User: The target is a bacterial DUF4258 domain-containing protein: MVVRFHPHAREKMAERGATEDEVSASVKQGERFPARFGRSGFRRNFPFDREWRGKHYKSKQVETYAVREGDEWLVITVITRYF

The starting design is a 94-residue minibinder: DLSEAFEEADRLFDLFFTASEADDEEILRILRENGIGMNPEQFFRFARRILRRMLREASSEDDDEDSRYLKVKASTSLDMLDDLERRFRRYFLQ

Structure prediction before any mutation:
């Protein structure tokens, strides 16, 4: 299964510190859930153990929202949580 | 101008997503912090009109990645807005 990224999704990934590898892993290997409002979401936690914007966090969760297009997923947006 | 359309879609999506993750009592604070000075019910009607127009225009274009981006953002935002409006009425207007 191929994961593709809308250019504006890439911009949000950069702003939120999510890499393409992390987003692809969340879609391919993460927990898929029915997103609120009839969408598909993908969630995966990653070890982080480093700084993000001046604070240290042990973990990062990447939550990806995508649309299925045939055998592909088009990533529309990403949310990150640091903890 | 697609750049402005994307920014408007992103702004509304982010607002409603933030509100969707927050507790009911924080809805008014979130709206205020995002610069919403009008009455919340007036804002819900205004935002719905914008999102519906955005969805119609994106749906009438060629089915490319940009129109799909706008369709997803607008339609998801409308669903979140409907839920937010129900929560607002239940919590603040009962």
């Amino acid at each position: 299964m191929v994961v593709r990224f809308h250019p504006h999704a890439r911009e949000k990934m950069a702003e939120r510190g999510a890499t393409e590898d992390e987003v692809s892993a969340s879609v391919k290997q993460g927990e898929r859930f029915p997103a609120r409002f009839g969408r598909s979401g993908f969630r995966r936690n990653f070890p982080f153990d480093r700084e993000w914007r001046g604070k240290h966090y042990k973990s990062k969760q990447v939550e990806t929202y995508a649309v299925r297009e045939g055998d592909e997923w088009l990533v529309i947006t990403v949310i990150t949580r640091y903890f | 101008d697609l750049s402005e359309a994307f920014e408007e879609a992103d702004r509304l999506f982010d607002l409603f997503f933030t509100a969707s993750e927050a507790d009911d009592e924080e809805i008014l604070r979130i709206l205020r912090e995002n610069g919403i000075g009008m009455n919340p019910e007036q804002f819900f009607r205004f935002a719905r009109r914008i999102l519906r127009r955005m969805l119609r225009e994106a749906s009438s274009e060629d089915d490319d990645e940009d129109s799909r981006y706008l369709k997803v953002k607008a339609s998801t935002s409308l669903d979140m807005l409907d839920d937010l409006e129900r929560r607002f009425r239940r919590y603040f207007l009962q």

Where do they meet?

Model: The binder's first and fourth helices lie against a site spanning the target's strands (including R36, R39, Y65, V67 and L74 to T80), a helix (H8, K12, R16) and loops (H6, F37, R53). All structures and binding effects here are computed, not measured, and could be mistaken.

User: The first trial is D79G. The binder's D79, in helix 4, rests against target F37. What is the expected affinity change?

Model: None to speak of. Glycine only grazes F37, so that contact probably contributes little in this design. The start remains the running best.

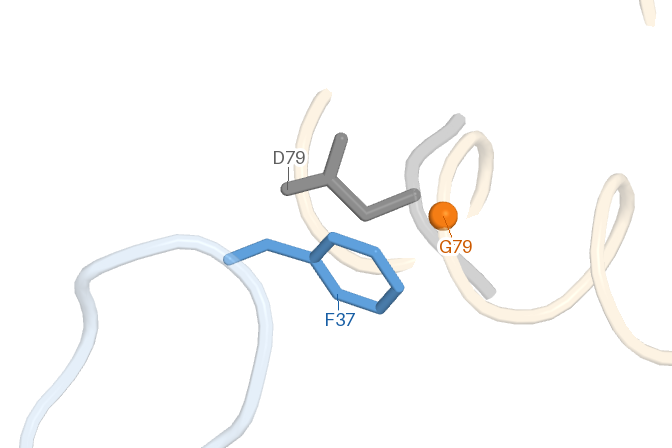
D79G beside target F37, with the old side chain gray, the new one orange and target residues blue. These views use one predicted model apiece and draw its polar contacts as dashes; the discussion ignores those that don't recur across predictions.

User: D10, in the binder's first helix, just brushes target H8 and K12. In which direction does D10E push binding?

Model: Sharply downward, in the prediction, with no reliable bound structure. The charge is unchanged, so the extra methylene may be too long for this spot.

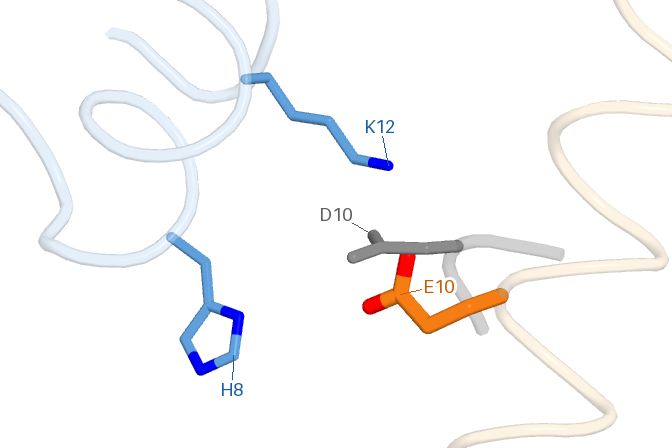
D10E overlaid on the earlier pose, with target H8 and K12.

User: Binder V72, in helix 4, sits against target V67 and I76. Would V72D bind less well than the running best?

Model: Yes, far less well, as modelled, and no convincing complex forms. Burying a carboxylate against two hydrocarbon side chains likely strips away its water without compensation.

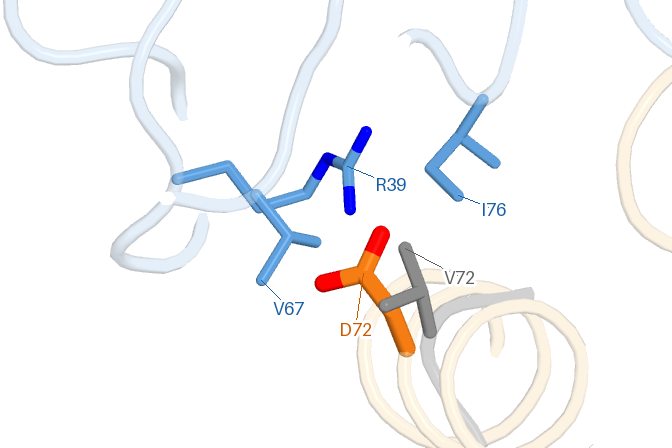
V72D overlaid on the earlier pose, with target R39, V67 and I76.

User: D66, on the same binder helix, hydrogen-bonds to target H6. Does D66W hurt binding?

Model: Yes, it is predicted to hurt badly, leaving the binder's placement uncertain. A large indole may not fit where the small acid sits.

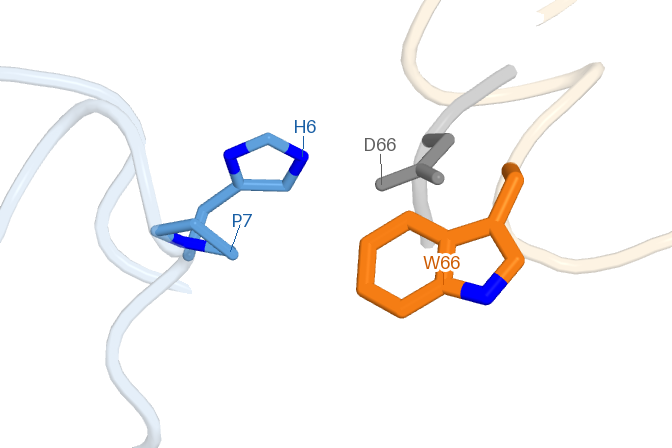
D66W beside target H6 and P7.

User: Does D66H, replacing that same partner of target H6, cost us anything?

Model: Yes, much of the computed binding is lost, again without a dependable pose. Both substitutions add a ring and remove a negative charge, and either could be responsible. D66 stays.

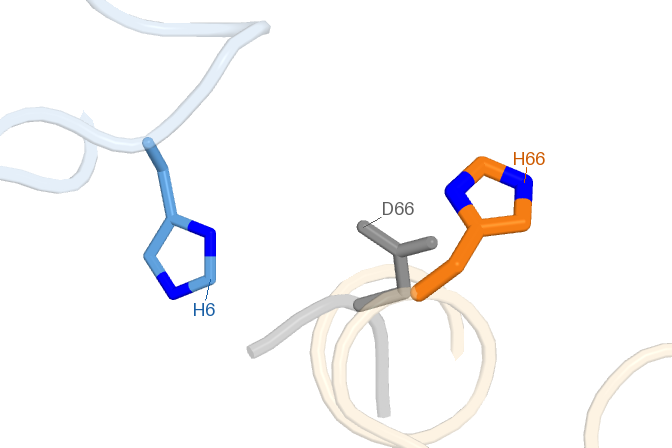
D66H beside target H6.

User: Binder E21, in helix 1, has only glancing contact with target R81. What change is expected from E21M?

Model: A large predicted decrease, with no trustworthy docking. So faint a contact hardly explains it, though the acid may help attract this arginine-rich surface.

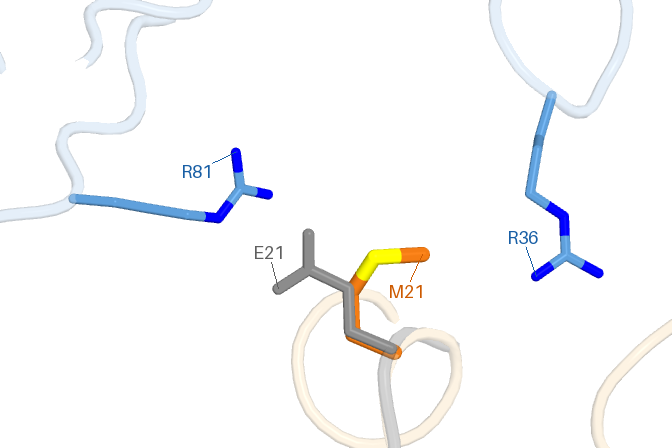
E21M overlaid on the earlier pose, with target R36 and R81.

User: F17, also in binder helix 1, lies on target Y65 and I79. Which way does F17Y push binding?

Model: Strongly upward, by prediction. Tyrosine packs against target R16 and I79 and hydrogen-bonds to T80, including its backbone. The hydroxyl probably anchors the ring, outweighing the loss of binder D66's bond to target H6. This becomes the running best.

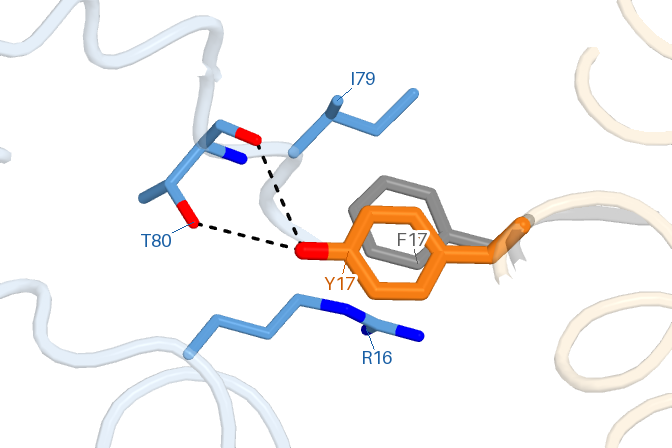
F17Y with target R16, I79 and T80, the old binder overlaid on the new pose.

User: Binder S75, in helix 4, touches target F37 and R39 and hydrogen-bonds to the arginine. Would S75Q bind less well than the running best?

Model: Yes, much less well in the model, which cannot place it with confidence. Glutamine can hydrogen-bond too, but is probably too long for serine's niche.

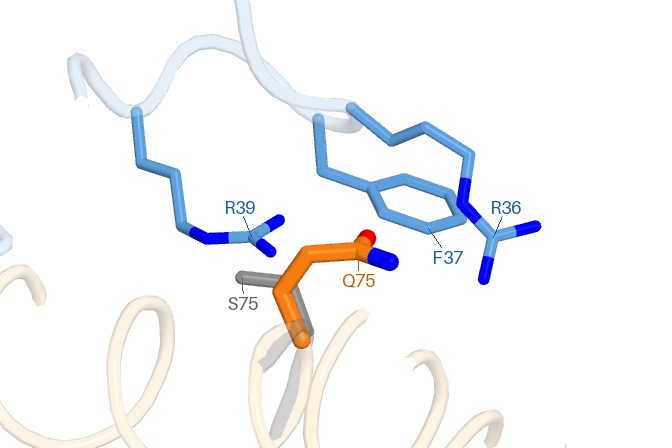
S75Q overlaid on the earlier pose, with target R36, F37 and R39.

User: Next come R68S and K71R together, in binder helix 4. R68 leans on target V67 and forms a salt bridge with target E69, while K71 skims target F37. Does the pair hurt binding?

Model: No, predicted binding is essentially unchanged. Serine still meets V67 but loses the bridge, and the new arginine only skims F37. The bridge seems dispensable, unless the two effects cancel. Neither substitution is kept.

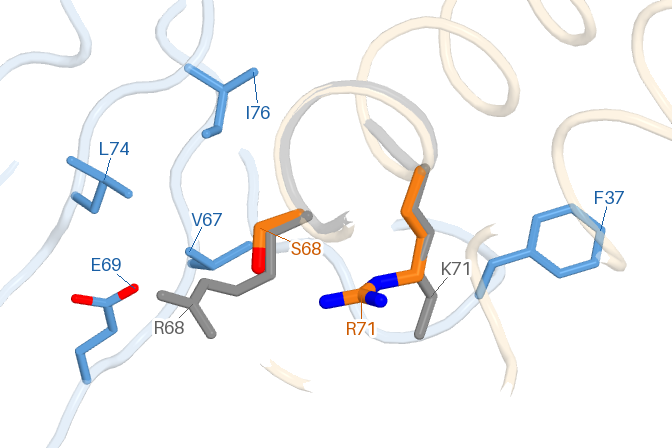
R68S and K71R with target F37, V67, E69, L74 and I76.

User: F13, in binder helix 1, nestles against target R16, T77 and I79. Does F13K cost us anything?

Model: Yes, a great deal of predicted binding, and no credible pose remains. Losing the ring's packing likely matters, and lysine also brings positive charge toward R16.

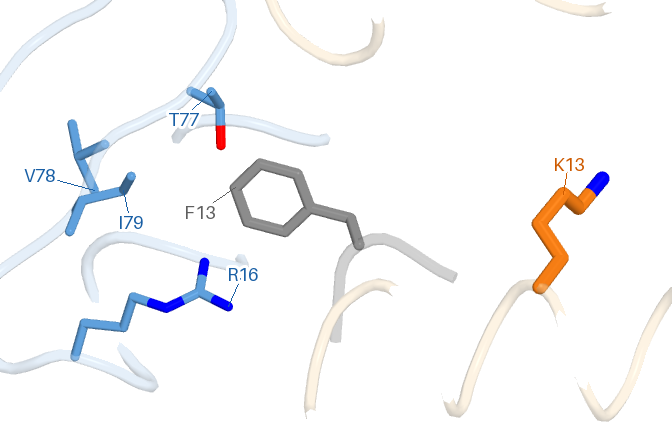
F13K overlaid on the earlier pose, with target R16, T77, V78 and I79.

User: Binder F6, early in helix 1, now hardly reaches target H8. What is the expected affinity change for F6I?

Model: An increase. Isoleucine hardly reaches H8 either, but binder D10 and Y69 gain hydrogen bonds to it, binder E65 settles against target H6, and two like-charge encounters disappear. The smaller side chain may let its neighbors seat better. F6I joins the running best.

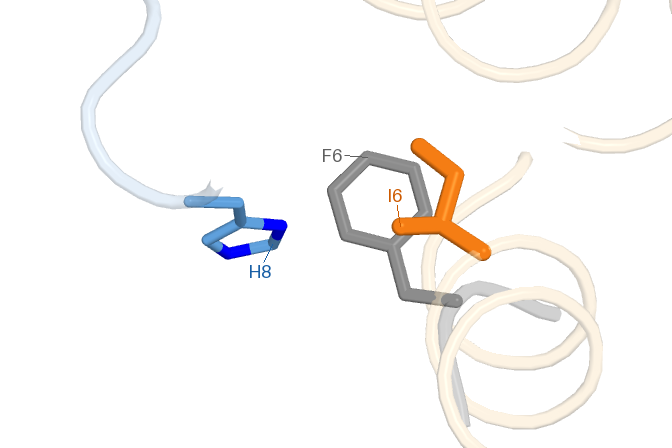
F6I beside target H8.

User: Now E65M with L78I, both in binder helix 4. E65 touches target H6 and L74 and forms a salt bridge with R4, but lies near the target's acidic E69. L78 rests on target F37. In which direction does the pair push binding?

Model: Upward, in the calculation. Methionine keeps the H6 and L74 contacts, shedding both the bridge and the repulsion, while isoleucine stays on F37. A nonpolar side chain plausibly suits L74, but this trial cannot divide the credit. Both are carried forward.

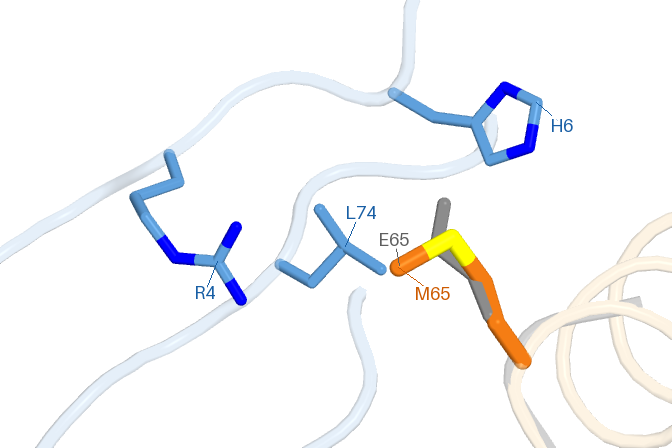
E65M with target R4, H6 and L74.

User: I78L restores the binder's leucine where isoleucine meets target F37. Would it bind less well than the running best?

Model: Yes, it is predicted to bind less well. Leucine still contacts F37, but binder M80 loses its hold on target I79. This isolates a benefit of isoleucine, whose branching may position the helix better. I78 stays.

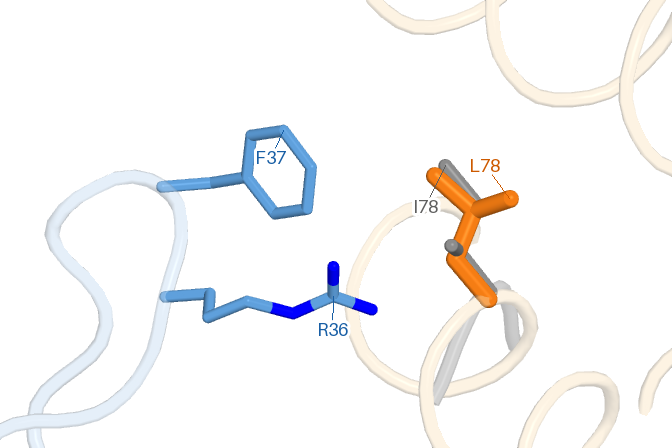
I78L with target R36 and F37.

User: Binder M65 lies against target H6 and L74, and binder D79 now forms salt bridges with target R36 and R39. Do M65D and D79G together hurt binding?

Model: Yes, the modelled loss is large and the pose shifts. D65 pairs with target R4 but sits near the acidic E69, and glycine forfeits both bridges. Binder F13 and Y17 also slip off target R16. Either substitution could be to blame.

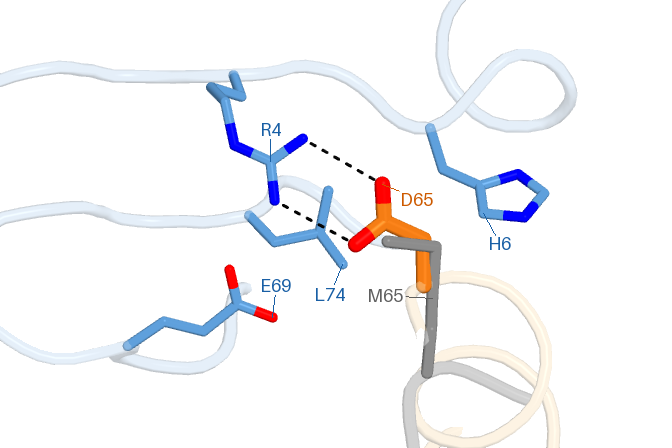
M65D with target R4, H6, E69 and L74.

User: Binder F13 currently covers target R16 and I79. Does F13D cost us anything?

Model: Yes, some predicted binding is lost. Aspartate makes a salt bridge with R16, but the ring's packing goes, as does binder Y17's bond to the target T80 backbone. Since lysine also loses, this spot appears to prefer a hydrophobic ring to either charge.

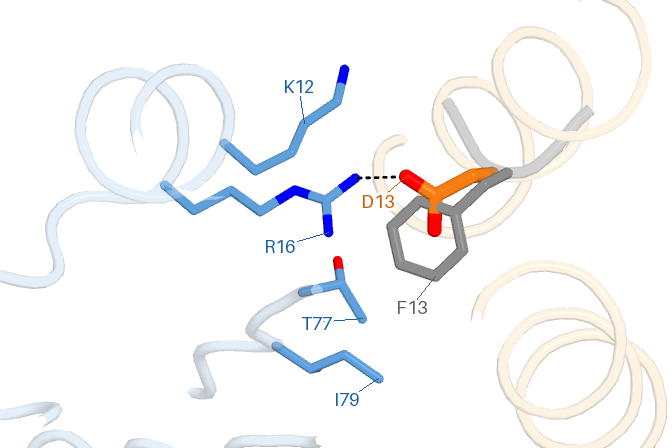
F13D with target K12, R16, T77 and I79.

User: In binder helix 4, T76 hydrogen-bonds to target R39 and touches Y65 and T77, whereas D83 has no lasting target contact. What is expected from T76V with D83E?

Model: A large decrease in computed affinity. Valine keeps the packing but has no hydroxyl for R39, and E83 finds no stable partner. The missing hydrogen bond is the likelier cause, though the pairing leaves that unproven.

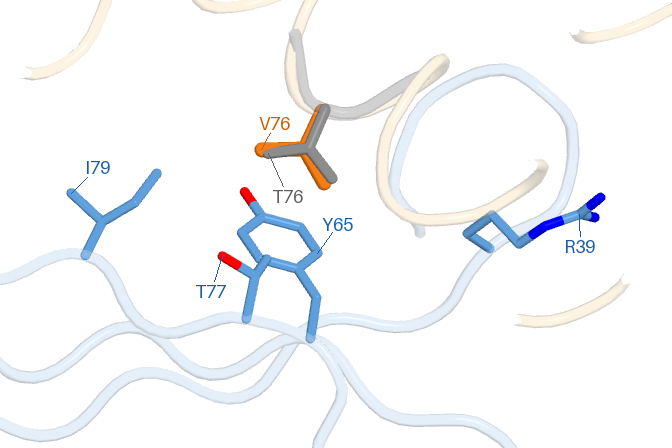
T76V with target R39, Y65, T77 and I79.

User: F13D and M65D together replace the binder's ring on target R16 and I79 and its methionine on target H6 and L74. Which way does binding go?

Model: Steeply downward, as predicted. D13 again pairs with R16, while D65 loses methionine's packing and approaches the like charge of target E69. The drop exceeds that of F13D alone, suggesting that aspartate at binder position 65 adds its own penalty.

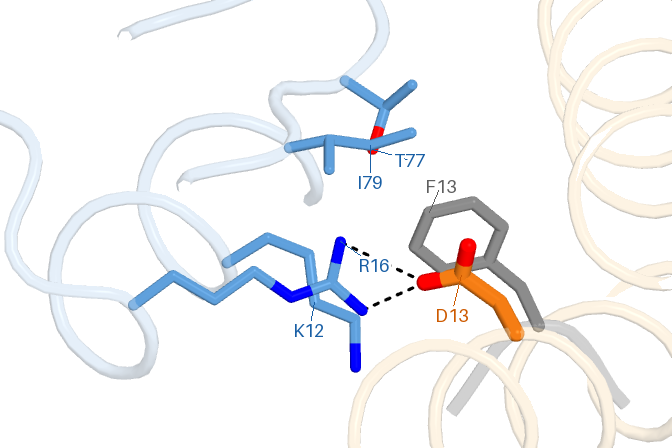
F13D with target K12, R16, T77 and I79.

User: What about D79G alone, with binder D79 bridging target R36 and R39? Would it bind less well than the running best?

Model: Yes, far less well by prediction. Glycine merely brushes R36 and F37. Binder F13 and Y17 leave target R16, and binder E21 trades target R53 for R81. The same substitution is neutral in the starting design, where D79 lacks these bridges, so a residue's value apparently depends on how the rest of the binder sits.

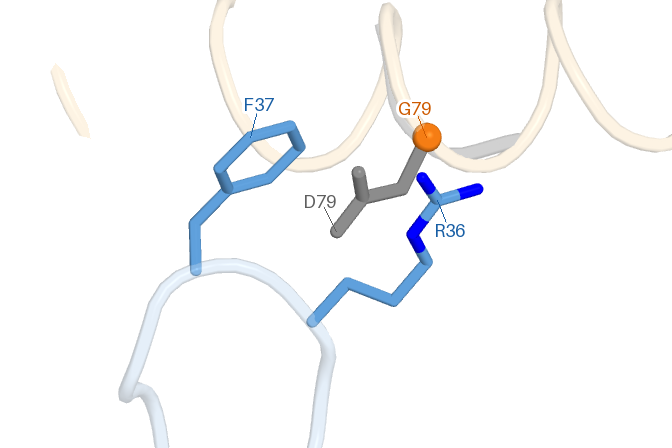
D79G with target R36 and F37, the old binder overlaid on the new pose.

User: Which design is best overall?

Model: The one carrying F6I, F17Y, E65M and L78I, with a confidently modelled interface and far better predicted binding than the start: DLSEAIEEADRLFDLFYTASEADDEEILRILRENGIGMNPEQFFRFARRILRRMLREASSEDDDMDSRYLKVKASTSIDMLDDLERRFRRYFLQ

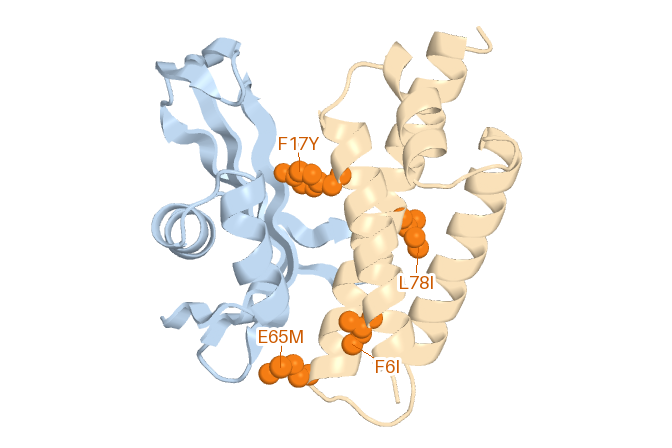
The whole final complex, target pale blue and binder pale orange, with side chains that differ from the start as orange spheres.

User: What does this target want from a binder?

Model: The predictions favor nonpolar packing flanked by acids and well-placed hydroxyls. On binder helix 1, that means F13 and Y17 over target R16 and I79, tyrosine's hydrogen bonds to target T80, and isoleucine rather than phenylalanine at position 6. On helix 4, it means V72 on target I76, I78 on target F37, and probably M65 on target L74. The small hydroxyl side chains of binder S75 and T76 both reach target R39.

The target's basic residues are best met by acids: binder D79 for R36 and R39, and binder E21 for R53. Binder D14 and D82 add further salt bridges, though neither is tested.

In the binder, the predictions argue against charges at 13 and 72, aspartate at 65, longer side chains at 10 and 75, rings at 66, and removing the acids at 21 or 79. A new salt bridge does not appear to repay the loss of good hydrophobic packing.